Mutating a nanobody against a DUF3291 domain protein

A tryptophan on a target loop was the landmark of this site, with leucine, isoleucine and methionine side chains nearby and charged residues among them. The target was a DUF3291 domain-containing protein from Paracoccaceae, and the binder was a nanobody (VHH). Nothing was measured in a lab: the structures and the effect of every mutation were computed.

Target sequence: MHLAQFNIALAKYPLDDPRMADFMNNVGRMKALAARSPGFLWQFKEDGADEVILGDPLMTWTLSLWESPEALAHFAFRTAHRQFFRRRAEWFPVLDHNWLVLWEIEEGVRPTLEEALDRKARMDRDGPGMHAFGWERFAHLGDLRSRADL

Starting nanobody: QVKLEESGGGSVQAGGSLRLSCAASGHTDNIIAMGWFRQVPGKEREGVARIFTRDGTTWYADSVRDRFTISQDNAKNTVYLQMNSLKLEDTAIYYCTLIRTRGRGSGSFEYVWGQGTQVTVSS

This is the structural model for those sequences.
């Protein structure tokens, strides 16, 4: 089983706003960093702005595939991504990590945006479970998040 | 469990003004933002204006910038959209929206939508 990751967030400004320029520059760097990180398998290449959720230009999202939760956690909390994440309040009004959706996916299968949105809707309706969960499923990784000061 | 009560729509001549109101009631904790979308029949909904309720940050679509103003009152559960210098292309159904989280730690967010208020601009 591999791990799928969907992150959705509400930005303070549209992605093309000058106040988001530093964010957008760092997104490109983080995608490149992820792509060379151990356990990385795949990521959605298009920016979320081109597939606007509910017609909302402030909604942004990422979708990626990883060999394991340890691989994703290391990228998220123990690389340069940590410093980028610490600046999130400059671009997002709520420091809300609850907008993360993780699920297990069969090897050789690639997630789609449609699937990610369905798993989010199920998690919103039913809470965490076999179909969708957050970092609470991997309690042993909580130490990595804590040391990253997140 | 959250209800949105919209008011203030109607008909106005081009160049005129209208003020929309939207009041949230019920389970209103964990609100992140409130605002408006609009929809012209046969087209997709589009965002019009939003206010982030905690810090007051506002956003406007380019088509309404400098003509529309979103604000909130001290109660934080009511938002207003002042629409000035209205144009024929502003004719639409205006939907109040509210974005909230379900909880901390493992929750997610949801949109709550109003019933919609017709705004008609005539020459």
């Amino acid at each position: 089983m591999h791990l799928a990751q969907f992150n959705i967030a509400l930005a303070k400004y549209p992605l093309d706003d000058p106040r988001m320029a530093d964010f957008m520059n760092n997104v490109g760097r983080m995608k490149a960093l992820a792509a060379r990180s151990p356990g990385f398998l795949w990521q959605f290449k298009e920016d979320g702005a081109d597939e606007v959720i509910l017609g909302d230009p402030l909604m942004t999202w990422t979708l990626s595939l990883w060999e394991s939760p340890e691989a994703l956690a290391h990228f998220a909390f123990r690389t340069a991504h940590r410093q980028f994440f610490r600046r999130r309040a400059e671009w997002f009004p709520v420091l809300d990590h609850n907008w993360l959706v993780l699920w297990e996916i069969e090897e050789g299968v690639r997630p789609t945006l449609e699937e990610a949105l369905d798993r989010k809707a199920r998690m919103d309706r039913d809470g965490p479970g076999m179909h969708a969960f957050g970092w609470e499923r991997f309690a042993h990784l909580g130490d990595l998040r804590s040391r990253a000061d997140l | 469990q959250v209800k949105l009560e919209e008011s203030g729509g109607g008909s106005v001549q081009a160049g005129g003004s209208l003020r929309l109101s939207c009041a949230a009631s019920g389970h209103t904790d964990n609100i992140i933002a409130m605002g408006w979308f609009r929809q012209v029949p046969g087209k997709e909904r589009e965002g019009v204006a939003r206010i982030f309720t905690r810090d007051g940050t506002t956003w406007y679509a380019d088509s309404v910038r400098d003509r529309f103003t979103i604000s909130q009152d001290n109660a934080k559960n009511t938002v207003y959209l002042q629409m000035n210098s209205l144009k024929l292309e502003d004719t639409a159904i205006y939907y109040c929206t509210l974005i909230r989280t379900r909880g901390r730690g493992s929750g997610s967010f949801e949109y709550v939508w109003g019933q919609g208020t017709q705004v008609t601009v005539s020459s």

Numbering runs sequentially along each chain, without an antibody scheme. In the starting model, the target's Trp99 lay against Ile32 of the nanobody's CDR1 and Thr101 and Phe109 of its CDR3. The target's Asp56 formed a salt bridge with Arg50 of CDR2. Each design was made from, and compared with, the best one so far, called the baseline. All mutations were in the nanobody.

1. A33W put a tryptophan in CDR1, where Ala33 had only grazed the target's Leu10. It was predicted to weaken binding greatly. No reliable bound arrangement emerged, so there were no new contacts to inspect. Probably the space beside Leu10 could take a methyl group but not an indole ring. The baseline stayed as it was.

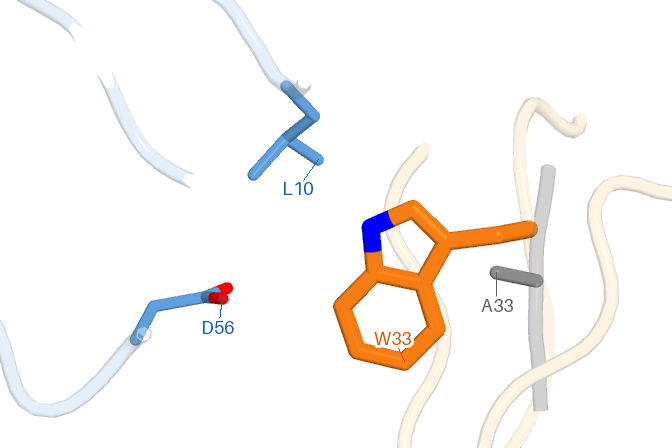
A33W beside target Leu10 and Asp56, with the old side chain gray, the new one orange and target residues blue. Throughout, dashed lines are the polar contacts of just the one model drawn; the description keeps to bonds found in a majority of the models.

2. Y111F removed the hydroxyl from Tyr111 in CDR3, which had rested against the target's Leu54 and Met59 and hydrogen bonded to its Asp56. The mutation was predicted to destabilize the complex, and the model could not place the nanobody with confidence. Since phenylalanine keeps the ring, the likeliest cost was the bond to the Asp56 carboxylate. Tyr111 was retained.

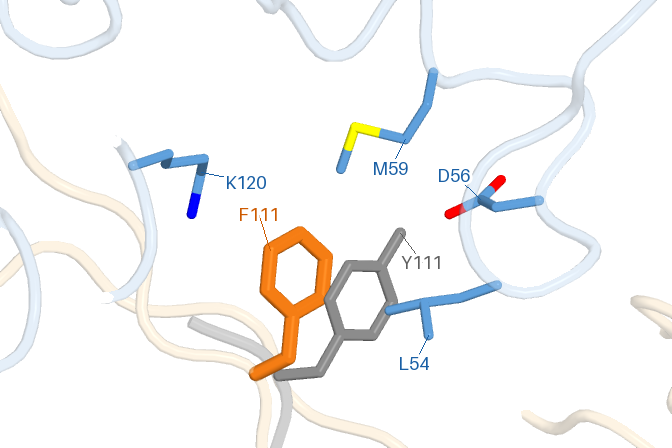
Y111F laid onto the earlier design's pose, with target Leu54, Asp56, Met59 and Lys120.

3. D55E lengthened Asp55, a CDR2 residue in marginal contact with the target's Lys12. This was predicted to weaken binding, and it left the docking uncertain. The charge was unchanged, so the extra methylene may have misplaced the carboxylate or disturbed the CDR2 turn, but so faint a contact did not explain the result. The mutation was dropped.

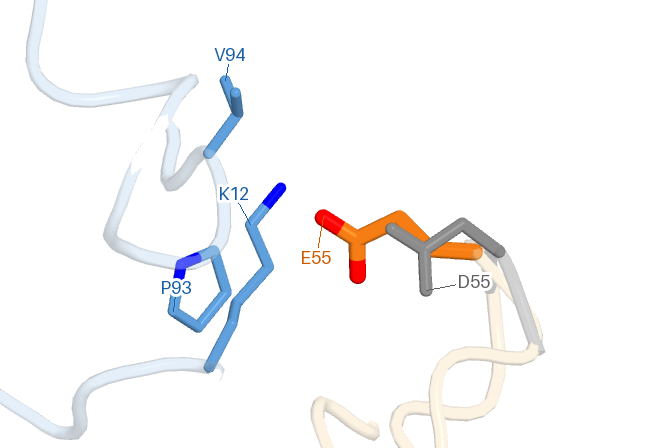
D55E with target Lys12, Pro93 and Val94.

4. I99T changed the nanobody's Ile99, a CDR3 residue that had leaned on the target's Leu10. The swap was predicted to be severely damaging, with no dependable model of the complex. Threonine is branched like isoleucine but shorter and polar, so it presumably covered less of the leucine and brought a hydroxyl into a greasy spot. The baseline kept its isoleucine.

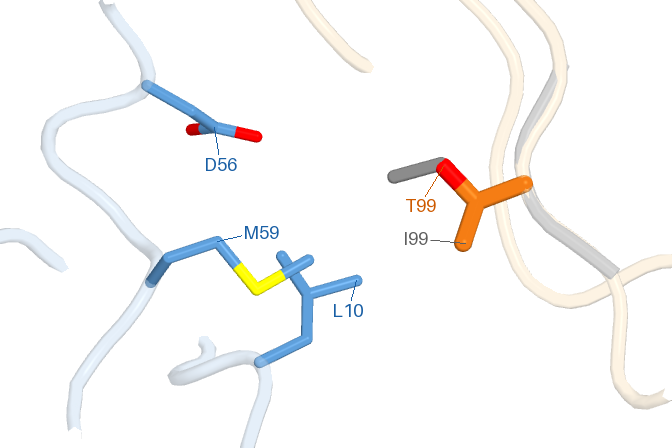
I99T laid onto the earlier design's pose, with target Leu10, Asp56 and Met59.

5. T101L and Y111R came together in CDR3. Thr101 had sat against the target's Trp99, while Tyr111 had contacted its Leu54, Asp56 and Met59. The pair was predicted to destabilize the complex sharply, and no convincing pose was found. Arginine might seem a natural partner for Asp56, but it gave up the aromatic ring and added a positive charge where the nanobody's Arg50 already served that aspartate. Leucine could also have crowded Trp99. The blame could not be divided, and neither was kept.

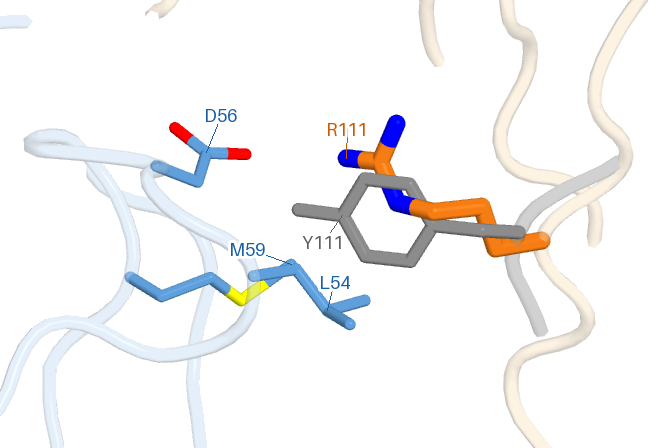
Y111R laid onto the earlier design's pose, with target Leu54, Asp56 and Met59.

6. S108D replaced Ser108 in CDR3, which had hydrogen bonded to Asp124 on a target helix. Binding was predicted to weaken greatly, and the nanobody's placement became unreliable. A serine hydroxyl can donate a hydrogen bond to a carboxylate, whereas a second carboxylate would ordinarily repel it, which was the probable trouble here. The serine stayed.

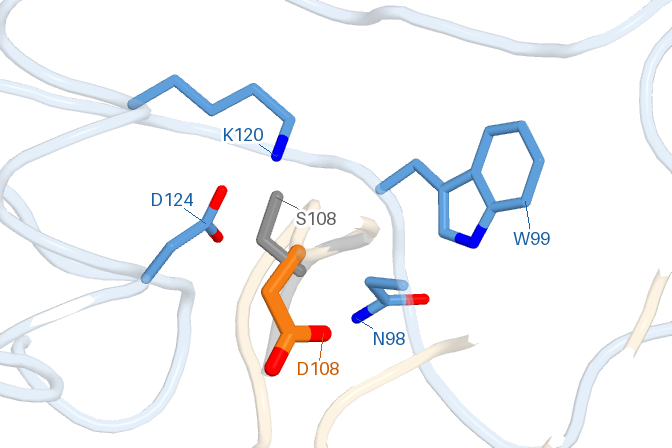
S108D with target Asn98, Trp99, Lys120 and Asp124.

7. S108I and Y111K altered two CDR3 hydrogen bonders at once: Ser108, partnered with the target's Asp124, and Tyr111, partnered with its Asp56 and resting on its Leu54 and Met59. The combination was predicted to be damaging and gave no trustworthy pose. Isoleucine has no hydroxyl, and lysine lacks a flat ring to lay over hydrophobic neighbors. Either loss could have been responsible, and both mutations were discarded.

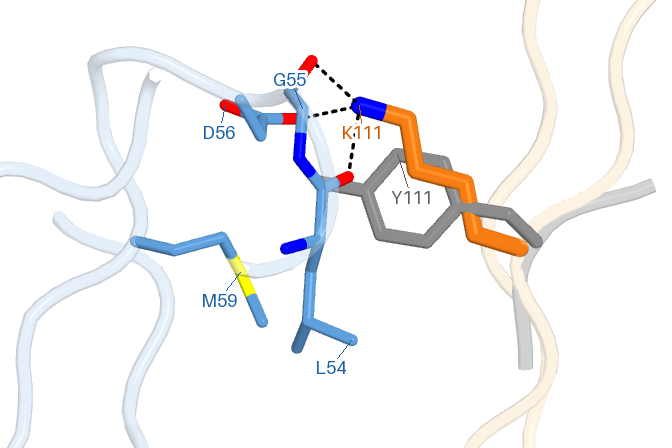
Y111K with target Leu54, Gly55, Asp56 and Met59.

8. G105H added a side chain in CDR3, where Gly105 had just brushed the target's Asn98. It was predicted to strengthen binding. His105 made a backbone hydrogen bond to the target's His97. Contacts shifted elsewhere too: the nanobody's Phe37 moved from target Gly55 to Pro57, its Trp59 traded Pro57 for Tyr13, and its Phe52 left Leu58. Because the new bond involved backbone, the benefit may have come from settling a flexible loop more than from the imidazole itself. This design became the baseline.

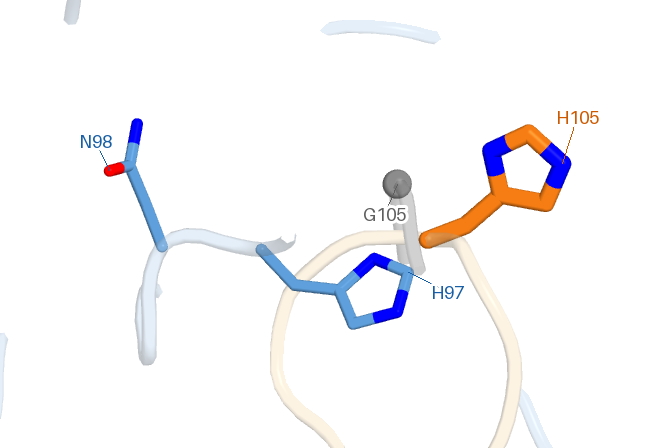
G105H with target His97 and Asn98.

9. T58V and G107Y were tried together. Thr58 in CDR2 had hardly reached the target's Tyr13, while Gly107 in CDR3 had used its backbone to hydrogen bond with the target's Asn98 and Lys120. The design was predicted to be highly damaging, and its binding mode was unresolved. The glycine was the likelier culprit, since a close backbone approach may leave no room for a tyrosine, though neither mutation was tested alone. The baseline remained the G105H design.

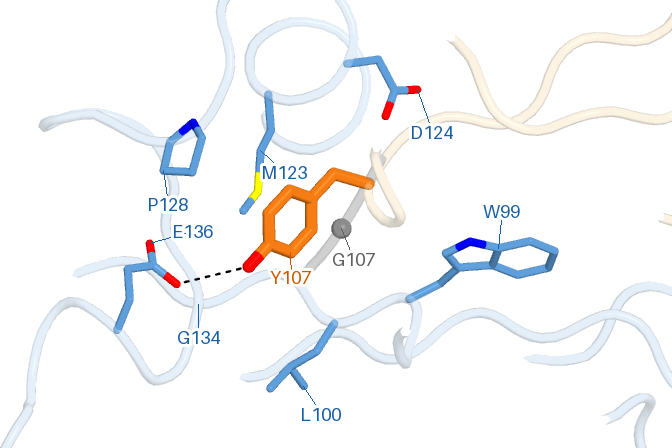
G107Y with target Trp99, Leu100, Met123, Asp124, Pro128, Gly134 and Glu136.

10. W59V and S106Y shrank one side chain and enlarged another. Trp59 in CDR2 had covered the target's Tyr13, Pro14 and Leu58. Ser106 in CDR3 had been loosely surrounded by the target's His97, Asn98, Leu100, Met123, Gly134 and Glu136. Together they were predicted to strengthen binding substantially. Tyr106 settled against the target's Met123, Gly127 and Pro128, while Val59 only skimmed its Lys12, Tyr13 and Pro14. The nanobody's Asp55 gained a salt bridge to target Lys12, Thr101 reached Leu95, and Ser108 formed a backbone hydrogen bond to Trp99, although some packing was lost, including that of Phe109 on target Lys120. Methionine and proline make good surfaces for an aromatic ring, so the tyrosine plausibly filled an underused hollow, but its share was not isolated. Both mutations joined G105H in the baseline.

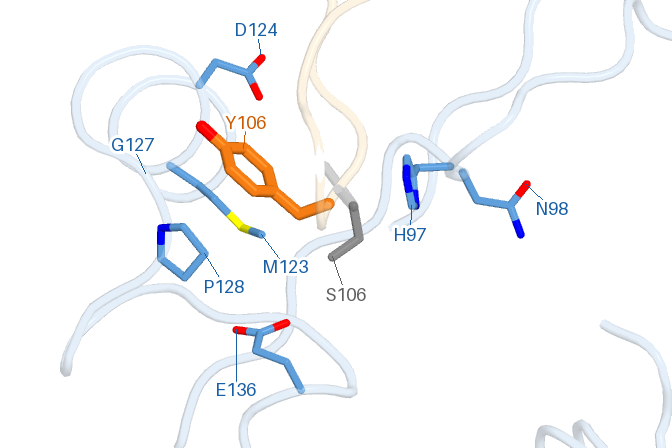
S106Y with target His97, Asn98, Met123, Asp124, Gly127, Pro128 and Glu136.

11. R54N and R104S removed two arginines. Arg54 in CDR2 had lightly touched the target's Val94, and Arg104 in CDR3 had made a backbone hydrogen bond to its His97. The complex was predicted to be strongly destabilized. Yet Ser104 kept that bond, and Asn54 still grazed the target at Pro93 and Val94. The losses lay elsewhere in CDR3, where Thr101 and Ser108 no longer hydrogen bonded to the target's Trp99, nor Gly107 to its Lys120. A shifted loop or the reduced positive charge may have mattered, but contacts at the mutated positions offered no explanation. Both arginines were kept.

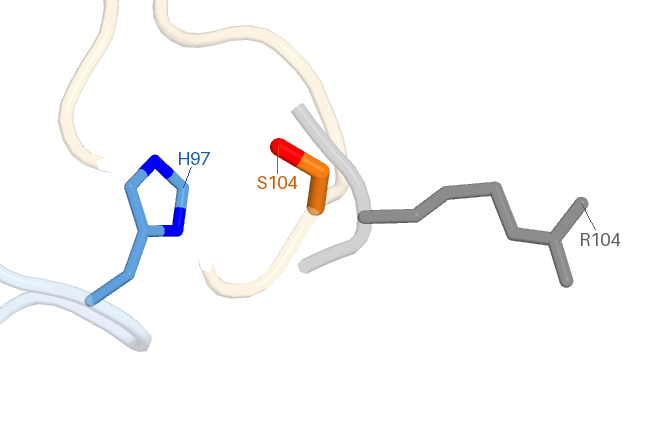
R104S with target His97.

12. I99G and Y111R both fell in CDR3. In this baseline, Ile99 had touched the target's Leu10 and Trp99, and Tyr111 had bonded to its Asp56 and lain against its Met59. The pair was predicted to weaken binding drastically, leaving no credible docked structure. Glycine removed the whole hydrophobic side chain at a position where threonine had already fared badly, and arginine again displaced the phenol. Both probably contributed, though their effects were not separated. The baseline was unchanged.

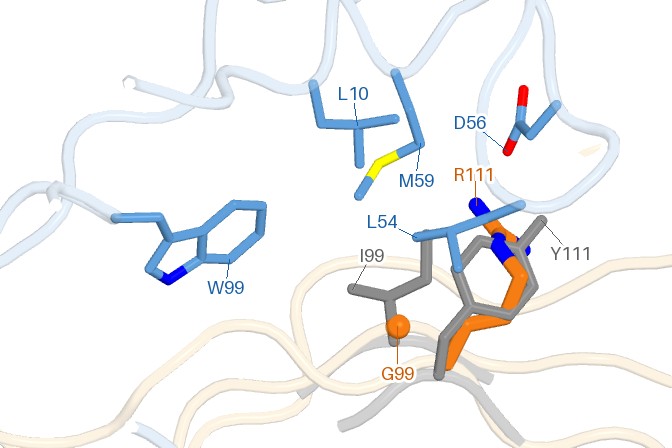
I99G and Y111R laid onto the earlier design's pose, with target Leu10, Leu54, Asp56, Met59 and Trp99.

13. S108T added a methyl group to Ser108, which by now lay against the target's Asp124 and made a backbone hydrogen bond to its Trp99. It was predicted to be tolerated, with essentially no change. Thr108 kept the Trp99 bond and added hydrogen bonds to the target's Lys120 and Asp124. Meanwhile, the nanobody's Thr101 lost its packing on target Leu95 and Trp99, and Gly107 lost its bond to Lys120. Keeping a small hydroxyl side chain seemed sufficient, with gains and losses roughly cancelling. The baseline retained serine.

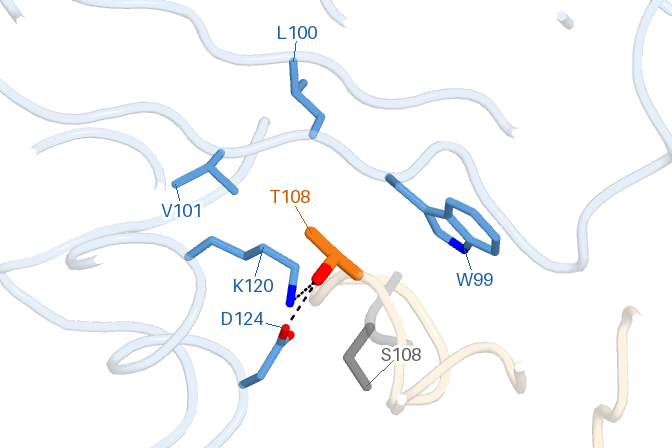
S108T with target Trp99, Leu100, Val101, Lys120 and Asp124.

14. S108E put a glutamate at the same position, where serine had contacted the target's Trp99 and Asp124. A large destabilization of the complex was predicted. Glu108 sat close to the like-charged Asp124, and the nanobody's Ile99 and Thr101 lost, respectively, packing and a hydrogen bond with Trp99. As with S108D, repulsion was the likely cause, and a longer side chain did not escape it. The mutation was not carried forward.

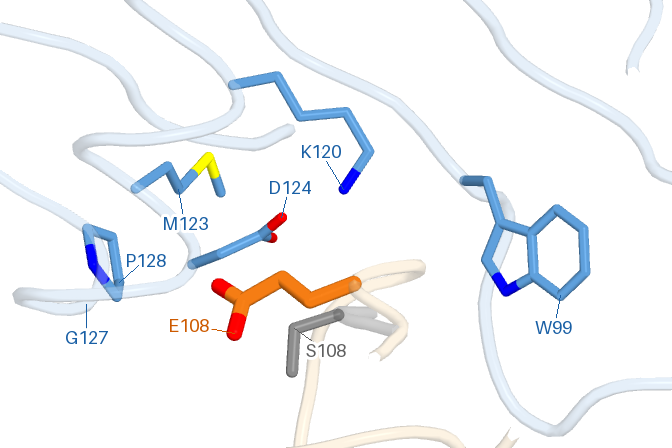
S108E with target Trp99, Lys120, Met123, Asp124, Gly127 and Pro128.

15. S108P substituted proline for that serine, again between the target's Trp99 and Asp124. It was predicted to be very damaging. Pro108 made only glancing contact with the target's Ile8, Trp99 and Asp124, and the backbone bond was gone. The nanobody's Ile32 and Ile99 also came off Trp99, and Thr101 lost its hydrogen bond there. Proline has neither a backbone NH nor a hydroxyl, and its rigid ring probably bent the loop away. The baseline stood.

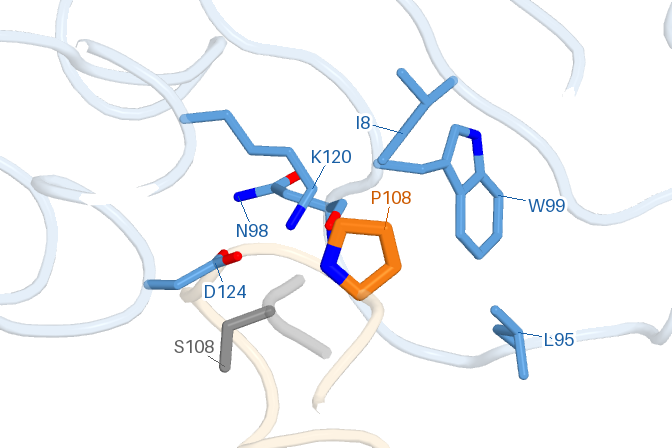
S108P with target Ile8, Leu95, Asn98, Trp99, Lys120 and Asp124.

The best overall was design 10, carrying W59V, G105H and S106Y. It had a confidently modelled interface and was predicted to bind much more strongly than the starting nanobody.

Final sequence: QVKLEESGGGSVQAGGSLRLSCAASGHTDNIIAMGWFRQVPGKEREGVARIFTRDGTTVYADSVRDRFTISQDNAKNTVYLQMNSLKLEDTAIYYCTLIRTRGRHYGSFEYVWGQGTQVTVSS

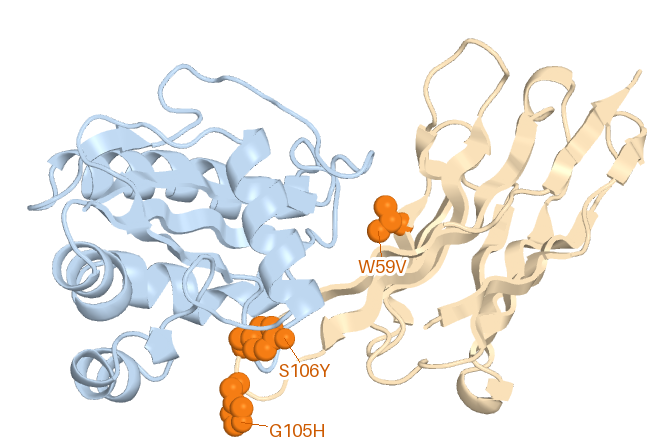
The whole final complex, with the target pale blue, the nanobody pale orange and the side chains that differ from the start as orange spheres.

For this target, the predictions favored a hydrophobic center ringed by well-matched polar contacts. The nanobody's Ile32, Ile99, Thr101 and Phe109 gathered around the target's Trp99, while Ile99 and Phe52 covered its Leu10. Position 99 of the nanobody needed a sizable nonpolar side chain. Position 111 favored tyrosine, offering a ring to target Met59 and a hydroxyl to Asp56, which also paired with the nanobody's Arg50. Aspartate at position 55, facing target Lys12, was preferred over glutamate.

Along CDR3, the models favored backbone hydrogen bonds to the target's His97, Trp99 and Lys120, with histidine over glycine at position 105 and serine or threonine at 108. Tyrosine at 106, against target Met123 and Pro128, was favored in combination with valine at 59. The predictions argued against bulk at position 33 and against an acid or proline at 108, beside the target's Asp124. On the weaker evidence of paired mutations, they also argued against a large residue at 107, a basic one at 111, and removing both Arg54 and Arg104.